Researcher: The target is a tetratricopeptide repeat protein from Bradyrhizobium: MSPVDPQTFTALTEIGFALIELRRFDEAIIAAKKAQRVNPCYPGPYRCLASAFAHLGRDAEAREAAARMLEIDPAFTISAWIARSQLSKTAKLMIEGFRNAGLTE

The starting nanobody, numbered sequentially, is: EVQLVESGGRLVRTGGSLRLSCAASGSTFNIFYQGWFRQAPGKEREVVALIISSGGATWHADFVKGRFTISRDNAKNTVYLQMNSLKPEDTAVYYCAAKGYSDVDQYWGQGTQVTVSS

In silico complex, binder last:
Amino acid sequence: MSPVDPQTFTALTEIGFALIELRRFDEAIIAAKKAQRVNPCYPGPYRCLASAFAHLGRDAEAREAAARMLEIDPAFTISAWIARSQLSKTAKLMIEGFRNAGLTE
Amino acid sequence: EVQLVESGGRLVRTGGSLRLSCAASGSTFNIFYQGWFRQAPGKEREVVALIISSGGATWHADFVKGRFTISRDNAKNTVYLQMNSLKPEDTAVYYCAAKGYSDVDQYWGQGTQVTVSS
């Protein structure tokens, strides 16, 4: 953990999410991979990757990221994430990507 | 509601530097990110740089990487864009933006013109 940059992996994940909503999918992938290097056990970056790869049509990579996310957070469903996430109200593209990556409702 | 006011845009020569400022007022506690966008004549608006409110992490588009730096002064509620090594293709109206945690919480400034001459 980097105490100089508190929430570094969460902030990088949030950058990835913002970039998805801006349709900057390749750049969202870069941000998510940076977050993974800081904390590989945090599920947020894998959700960002799954959605971004799906929007790019990189279906195998999207499914792999979704599978890795489910290993970390096996209870994930799209509806549960919507219910608990502050970001869900502005996450239309992220949610579409979740569906296209094969995550369940 | 949030009001954003940009300043600092002007005419500058190629290779020059400029600092843009974006002062935010109003209820800023529910802001997800702030950023700078630009729009050149005949082109779509494009994101230049972002800063996440909660952690302060930054992101810069590849076309400005190493030349532009976004920063924020939380005490002044002001976001900056330091622009170095300016090129004529940087000519655009630059917009400050803030995005809240809902679709209705999207805020834009009026824009400030940056013109880079040969």
């Amino acid at each position: 953990m980097s105490p100089v940059d508190p929430q570094t992996f969460t902030a990088l994940t949030e950058i990835g999410f913002a970039l998805i909503e801006l349709r900057r999918f390749d750049e969202a992938i870069i941000a998510a991979k940076k977050a993974q290097r800081v904390n590989p056990c945090y599920p947020g970056p894998y959700r960002c990757l799954a959605s971004a790869f799906a929007h790019l049509g990189r279906d195998a990579e999207a499914r792999e990221a979704a599978a890795r996310m489910l290993e970390i957070d096996p209870a994930f469903t799209i509806s549960a994430w919507i219910a608990r996430s502050q970001l869900s109200k502005t996450a239309k593209l992220m949610i579409e990507g979740f569906r296209n990556a094969g995550l369940t409702e | 509601e949030v009001q954003l006011v940009e300043s600092g845009g002007r005419l500058v020569r190629t290779g020059g530097s400029l600092r843009l400022s974006c002062a935010a007022s109003g209820s800023t506690f529910n802001i997800f990110y702030q950023g700078w966008f630009r729009q050149a004549p005949g082109k779509e608006r494009e994101v230049v740089a972002l800063i996440i409110s909660s952690g302060g992490a930054t992101w810069h588009a590849d076309f400005v990487k190493g030349r532009f730096t976004i920063s924020r002064d939380n005490a002044k509620n002001t976001v900056y864009l330091q622009m170095n090594s300016l090129k004529p293709e940087d000519t655009a109206v630059y917009y400050c933006a803030a995005k809240g945690y809902s679709d209705v919480d999207q805020y834009w400034g009026q824009g400030t013109q940056v013109t880079v001459s040969s």

Modeller: All structures and effects on binding here are computed predictions, not measurements.

Researcher: What does changing the binder's isoleucine 52 to alanine, in CDR2, do?

Modeller: It is predicted to be very harmful. The isoleucine rests against the target's Glu14 and Ile15, and the mutant has no reliable placement. Alanine is probably too short to cover that stretch of helix.

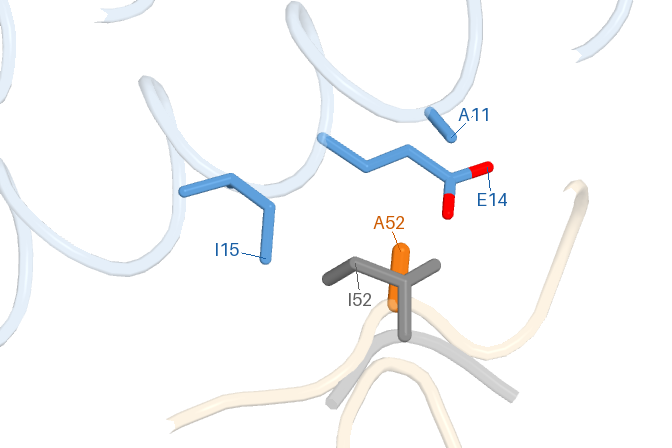
Isoleucine 52 to alanine, with the old side chain gray, the new one orange, and target Ala11, Glu14 and Ile15 blue. Only one of the repeated predictions is pictured each time, with dashes for its possible hydrogen bonds; the discussion ignores those that don't recur across predictions.

Researcher: And glutamine 106 to leucine, in CDR3?

Modeller: This mutation is predicted to be helpful and is carried forward. Neither side chain touches the target consistently at this stage, so the contacts don't explain the gain.

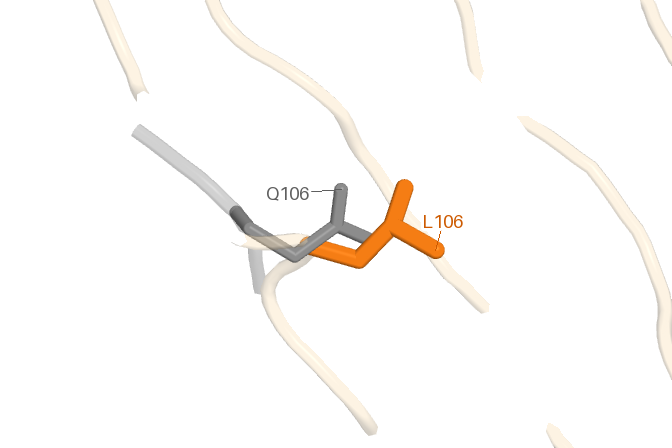
Glutamine 106 to leucine, with no target residue close enough to draw.

Researcher: What about tryptophan 59 to methionine, in CDR2?

Modeller: Severely harmful, by the prediction. Tryptophan lies across the target's Ile15, Leu19 and Glu27, whereas methionine yields no convincing complex. A flexible chain, though hydrophobic, may be a poor substitute for a broad, flat ring.

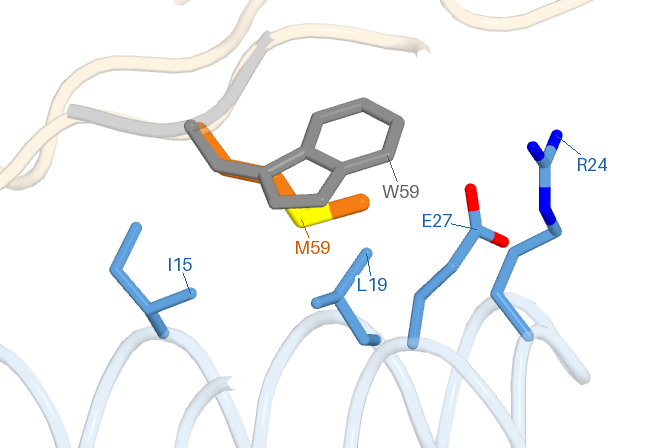
Tryptophan 59 to methionine, laid onto the earlier pose, with target Ile15, Leu19, Arg24 and Glu27.

Researcher: Suppose we combine glycine 55 to serine and alanine 57 to glycine in CDR2 with serine 102 to threonine in CDR3?

Modeller: Together they are predicted to be very harmful. Beforehand, Ala57 sits against target Ala11, Gly55 grazes the target's N-terminal region, and Ser102 brushes target Lys89. Afterwards the binder has no dependable position, and no single mutation can be blamed.

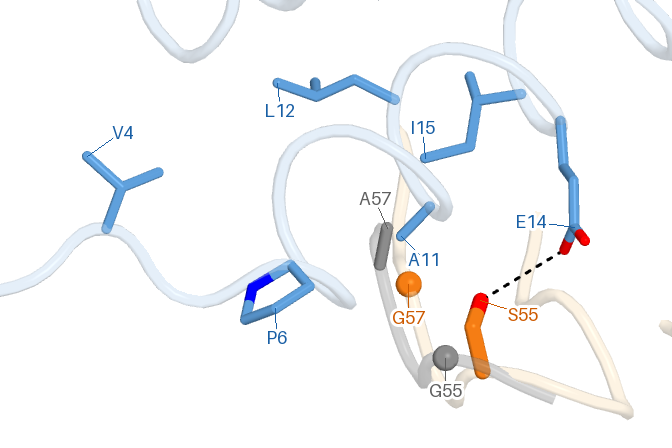
Alanine 57 to glycine and glycine 55 to serine, with target residues including Val4, Pro6, Ala11 and Ile15.

Researcher: How about tyrosine 33 to phenylalanine, isoleucine 52 to valine and tyrosine 101 to asparagine, one in each CDR?

Modeller: That mutant comes out as harmful in the prediction. Phe33 keeps target Ala18 and adds Leu22, while Val52 still meets target Glu14 and Ile15. Position 101 trades packing against target Gln86 and Leu87 for a backbone hydrogen bond to Thr90. The binder's Phe32 also loses target Glu14, and its Lys99 loses a hydrogen bond to target Thr90. These losses may matter, but the mutations' effects can't be separated.

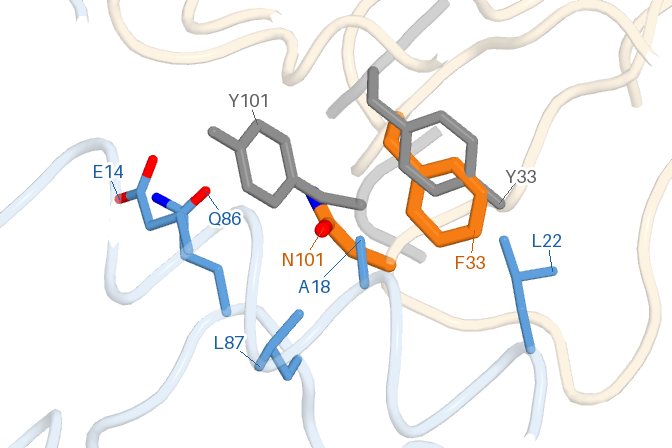
Tyrosine 101 to asparagine and tyrosine 33 to phenylalanine, with target Glu14, Ala18, Leu22, Gln86 and Leu87.

Researcher: And tyrosine 101 to arginine alone?

Modeller: It is expected to be highly harmful. The ring leans on the target's Gln86 and Leu87, and with arginine no trustworthy arrangement emerges. A long, positive side chain may be unwelcome near target Lys89.

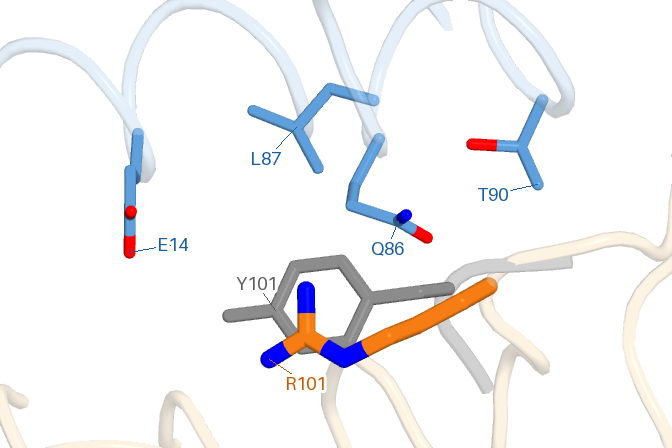
Tyrosine 101 to arginine, with target Glu14, Gln86, Leu87 and Thr90.

Researcher: What does glycine 55 to serine do by itself?

Modeller: Alone it is predicted to be helpful, and it joins the best design so far. Glycine skims the target's Val4, Asp5, Pro6 and Ala11; serine lightly meets Ala11 and Glu14. Yet binder Ser54 loses its hydrogen bond to target Glu14, and binder Lys65 approaches the similarly charged target Lys34, so the contacts offer no clear reason.

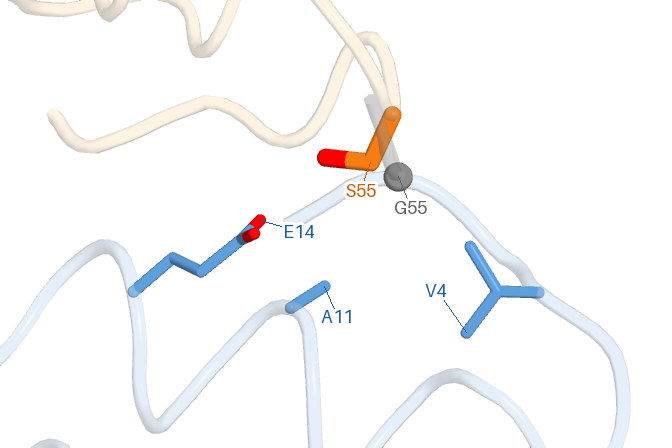
Glycine 55 to serine, with target Val4, Ala11 and Glu14.

Researcher: How does valine 104 to glutamine, in CDR3, fare?

Modeller: The predicted effect is harmful. Valine brushes the target's Lys89 and Thr90, while glutamine makes no lasting contact, although binder Val47 gains packing against target Leu22. A compact, nonpolar side chain may suit this edge better.

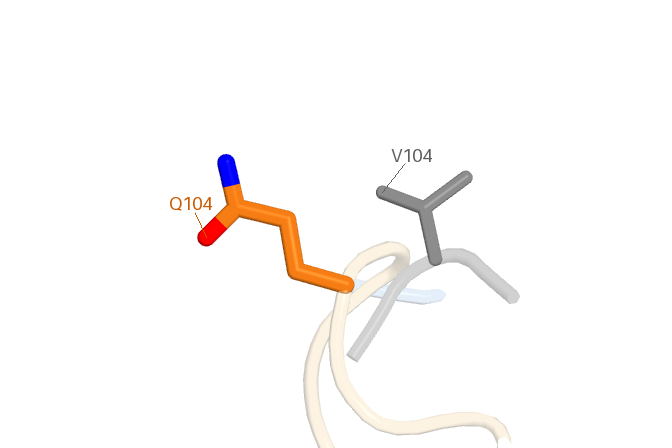
Valine 104 to glutamine, with the old binder laid onto the new pose and no target residue near enough to draw.

Researcher: Consider tyrosine 33 to phenylalanine and glutamine 34 to asparagine in CDR1, plus alanine 57 to glycine.

Modeller: The set is predicted to be helpful, and all three are kept. Phe33 covers target Ala18 and Leu22 as tyrosine did, position 34 still has no steady contact, and Gly57 eases away from target Ala11 and Ile15. Nearby, binder Ser54 regains its hydrogen bond to target Glu14, and binder Ser55 settles against target Ala11. CDR2 may seat better, but no mutation earns individual credit.

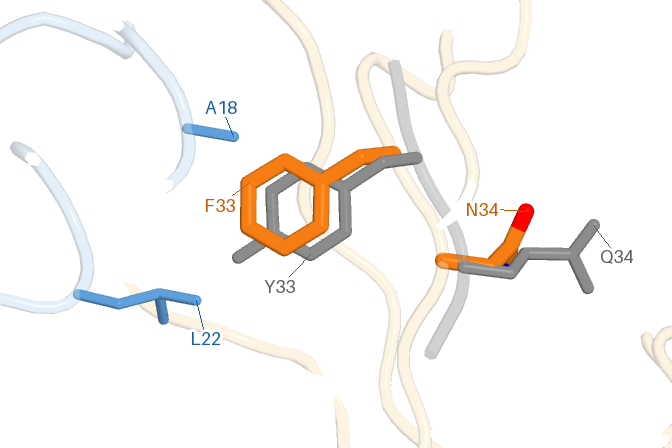
Tyrosine 33 to phenylalanine and glutamine 34 to asparagine, with target Ala18 and Leu22.

Researcher: What happens with leucine 50 to glutamine, in CDR2?

Modeller: A strongly harmful effect is predicted. Leucine nestles against the target's Leu19 and Leu22. The mutant docks differently, with glutamine hydrogen bonding to target Asn39 and the backbone of Cys41. The leucine patch probably disfavors a polar amide.

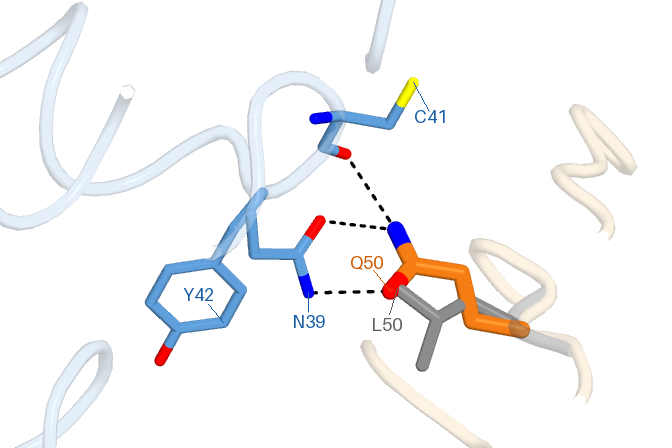
Leucine 50 to glutamine, with the old binder laid onto the new pose beside target Asn39, Cys41 and Tyr42.

Researcher: And tryptophan 59 to methionine, now in the best design so far?

Modeller: Again it is predicted to be very harmful. Without the ring over target Ile15, Leu19 and Glu27, the binder's placement is uncertain. The intervening mutations apparently don't compensate.

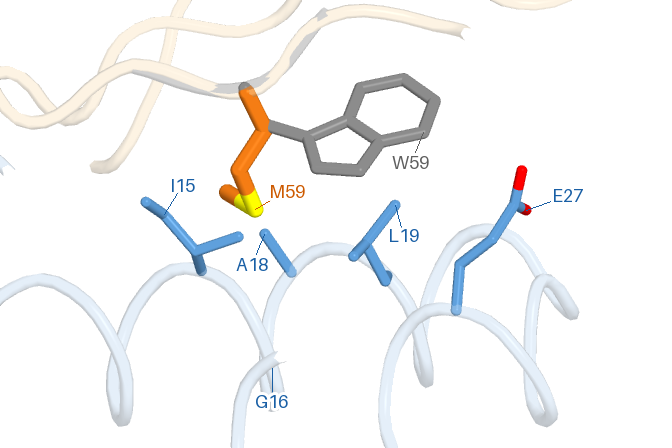
Tryptophan 59 to methionine, laid onto the earlier pose, with target residues including Ile15, Leu19 and Glu27.

Researcher: What about glycine 100 to leucine, in CDR3?

Modeller: Helpful, according to the prediction, so leucine stays. Both residues hydrogen bond to target Thr90 through their backbone, and binder Val104 now presses against Thr90 too. Leucine may act indirectly, by restricting the loop's flexibility.

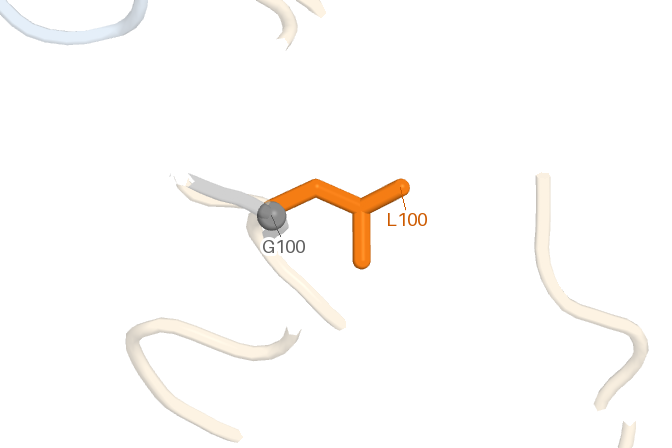
Glycine 100 to leucine, with no target residue close enough to show.

Researcher: How does tryptophan 59 to tyrosine compare?

Modeller: It is predicted to be harmless, with no real gain, so tryptophan remains. Tyrosine preserves the packing against target Ile15 and Leu19, and hydrogen bonds to Glu27 instead of resting on it. Set beside methionine, this suggests that the aromatic ring is what matters.

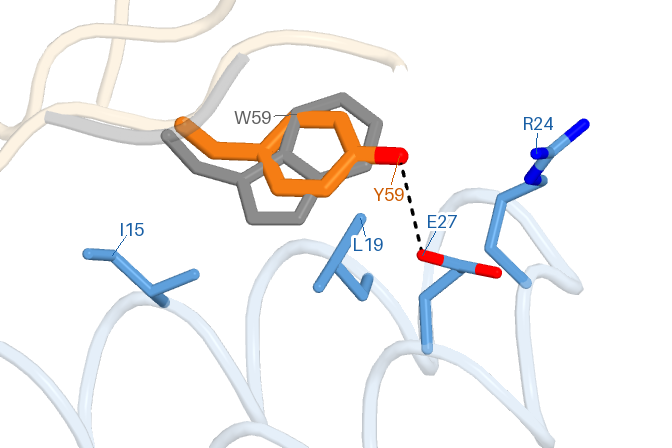
Tryptophan 59 to tyrosine, with target Ile15, Leu19, Arg24 and Glu27.

Researcher: And serine 102 to aspartate?

Modeller: The computed effect is neutral, and the mutation isn't kept. Serine grazes target Lys89, and aspartate only skims Lys89 and Thr90. Despite the opposite charges, no salt bridge appears.

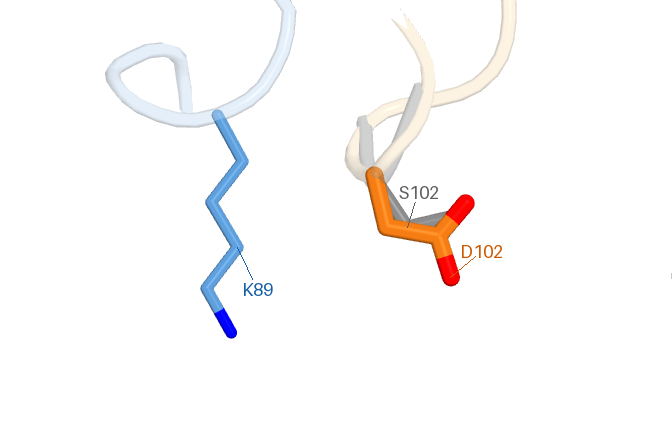
Serine 102 to aspartate, with target Lys89.

Researcher: What does tyrosine 101 to threonine do?

Modeller: This is modelled as harmless but no better, leaving tyrosine in place. Packing against target Gln86 and Leu87 gives way to light contact with those residues, Lys89 and Thr90, while binder Phe32 gains target Phe17. The ring seems dispensable here, so arginine's problem is more likely its charge or length.

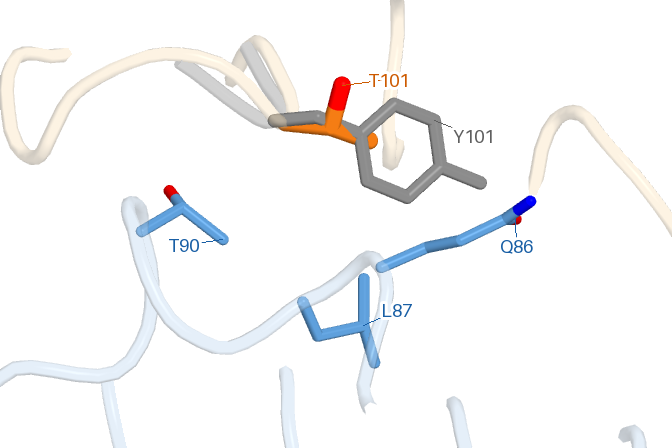
Tyrosine 101 to threonine, with target Gln86, Leu87 and Thr90.

Researcher: And lysine 99 to asparagine, in CDR3?

Modeller: It is predicted to be severely harmful. Lysine lies against the target's Glu21 and Thr90 and hydrogen bonds to the Thr90 backbone. The mutant sits differently, with asparagine bonding to target Lys34. It probably lacks the reach, and perhaps the charge, to span the original site.

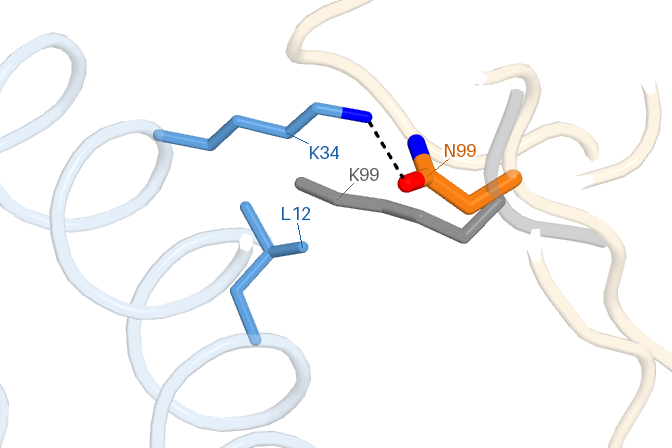
Lysine 99 to asparagine, with the old binder laid onto the new pose beside target Leu12 and Lys34.

Researcher: Which design is best overall?

Modeller: The one carrying Phe33, Asn34, Ser55, Gly57, Leu100 and Leu106, the last now resting against target Leu22. It is predicted to be far better than the start, with a confidently modelled interface: EVQLVESGGRLVRTGGSLRLSCAASGSTFNIFFNGWFRQAPGKEREVVALIISSSGGTWHADFVKGRFTISRDNAKNTVYLQMNSLKPEDTAVYYCAAKLYSDVDLYWGQGTQVTVSS

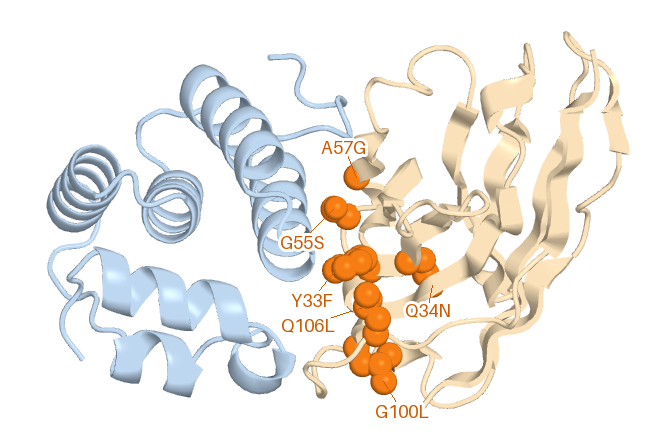
The final complex, with the target pale blue, the binder pale orange, and side chains that differ from the start as orange spheres.

Researcher: So what does this target want from a binder?

Modeller: The predictions favor nonpolar cover for the target's helical Ile15, Ala18, Leu19 and Leu22. The binder supplies it through Leu50, a side chain larger than alanine at 52 and an aromatic ring at 59, supported by Phe32, Phe33, Phe37 and Leu106.

They also favor polar anchors around that patch. The binder's Ser54 and Ser55 hydrogen bond to target Glu14, while its long Lys99 and its backbone at 100 and 103 hold target Thr90.

The binder tolerates threonine at 101 and aspartate at 102. The predictions argue against glutamine at 50 or 104, alanine at 52, methionine at 59, asparagine at 99 and arginine at 101.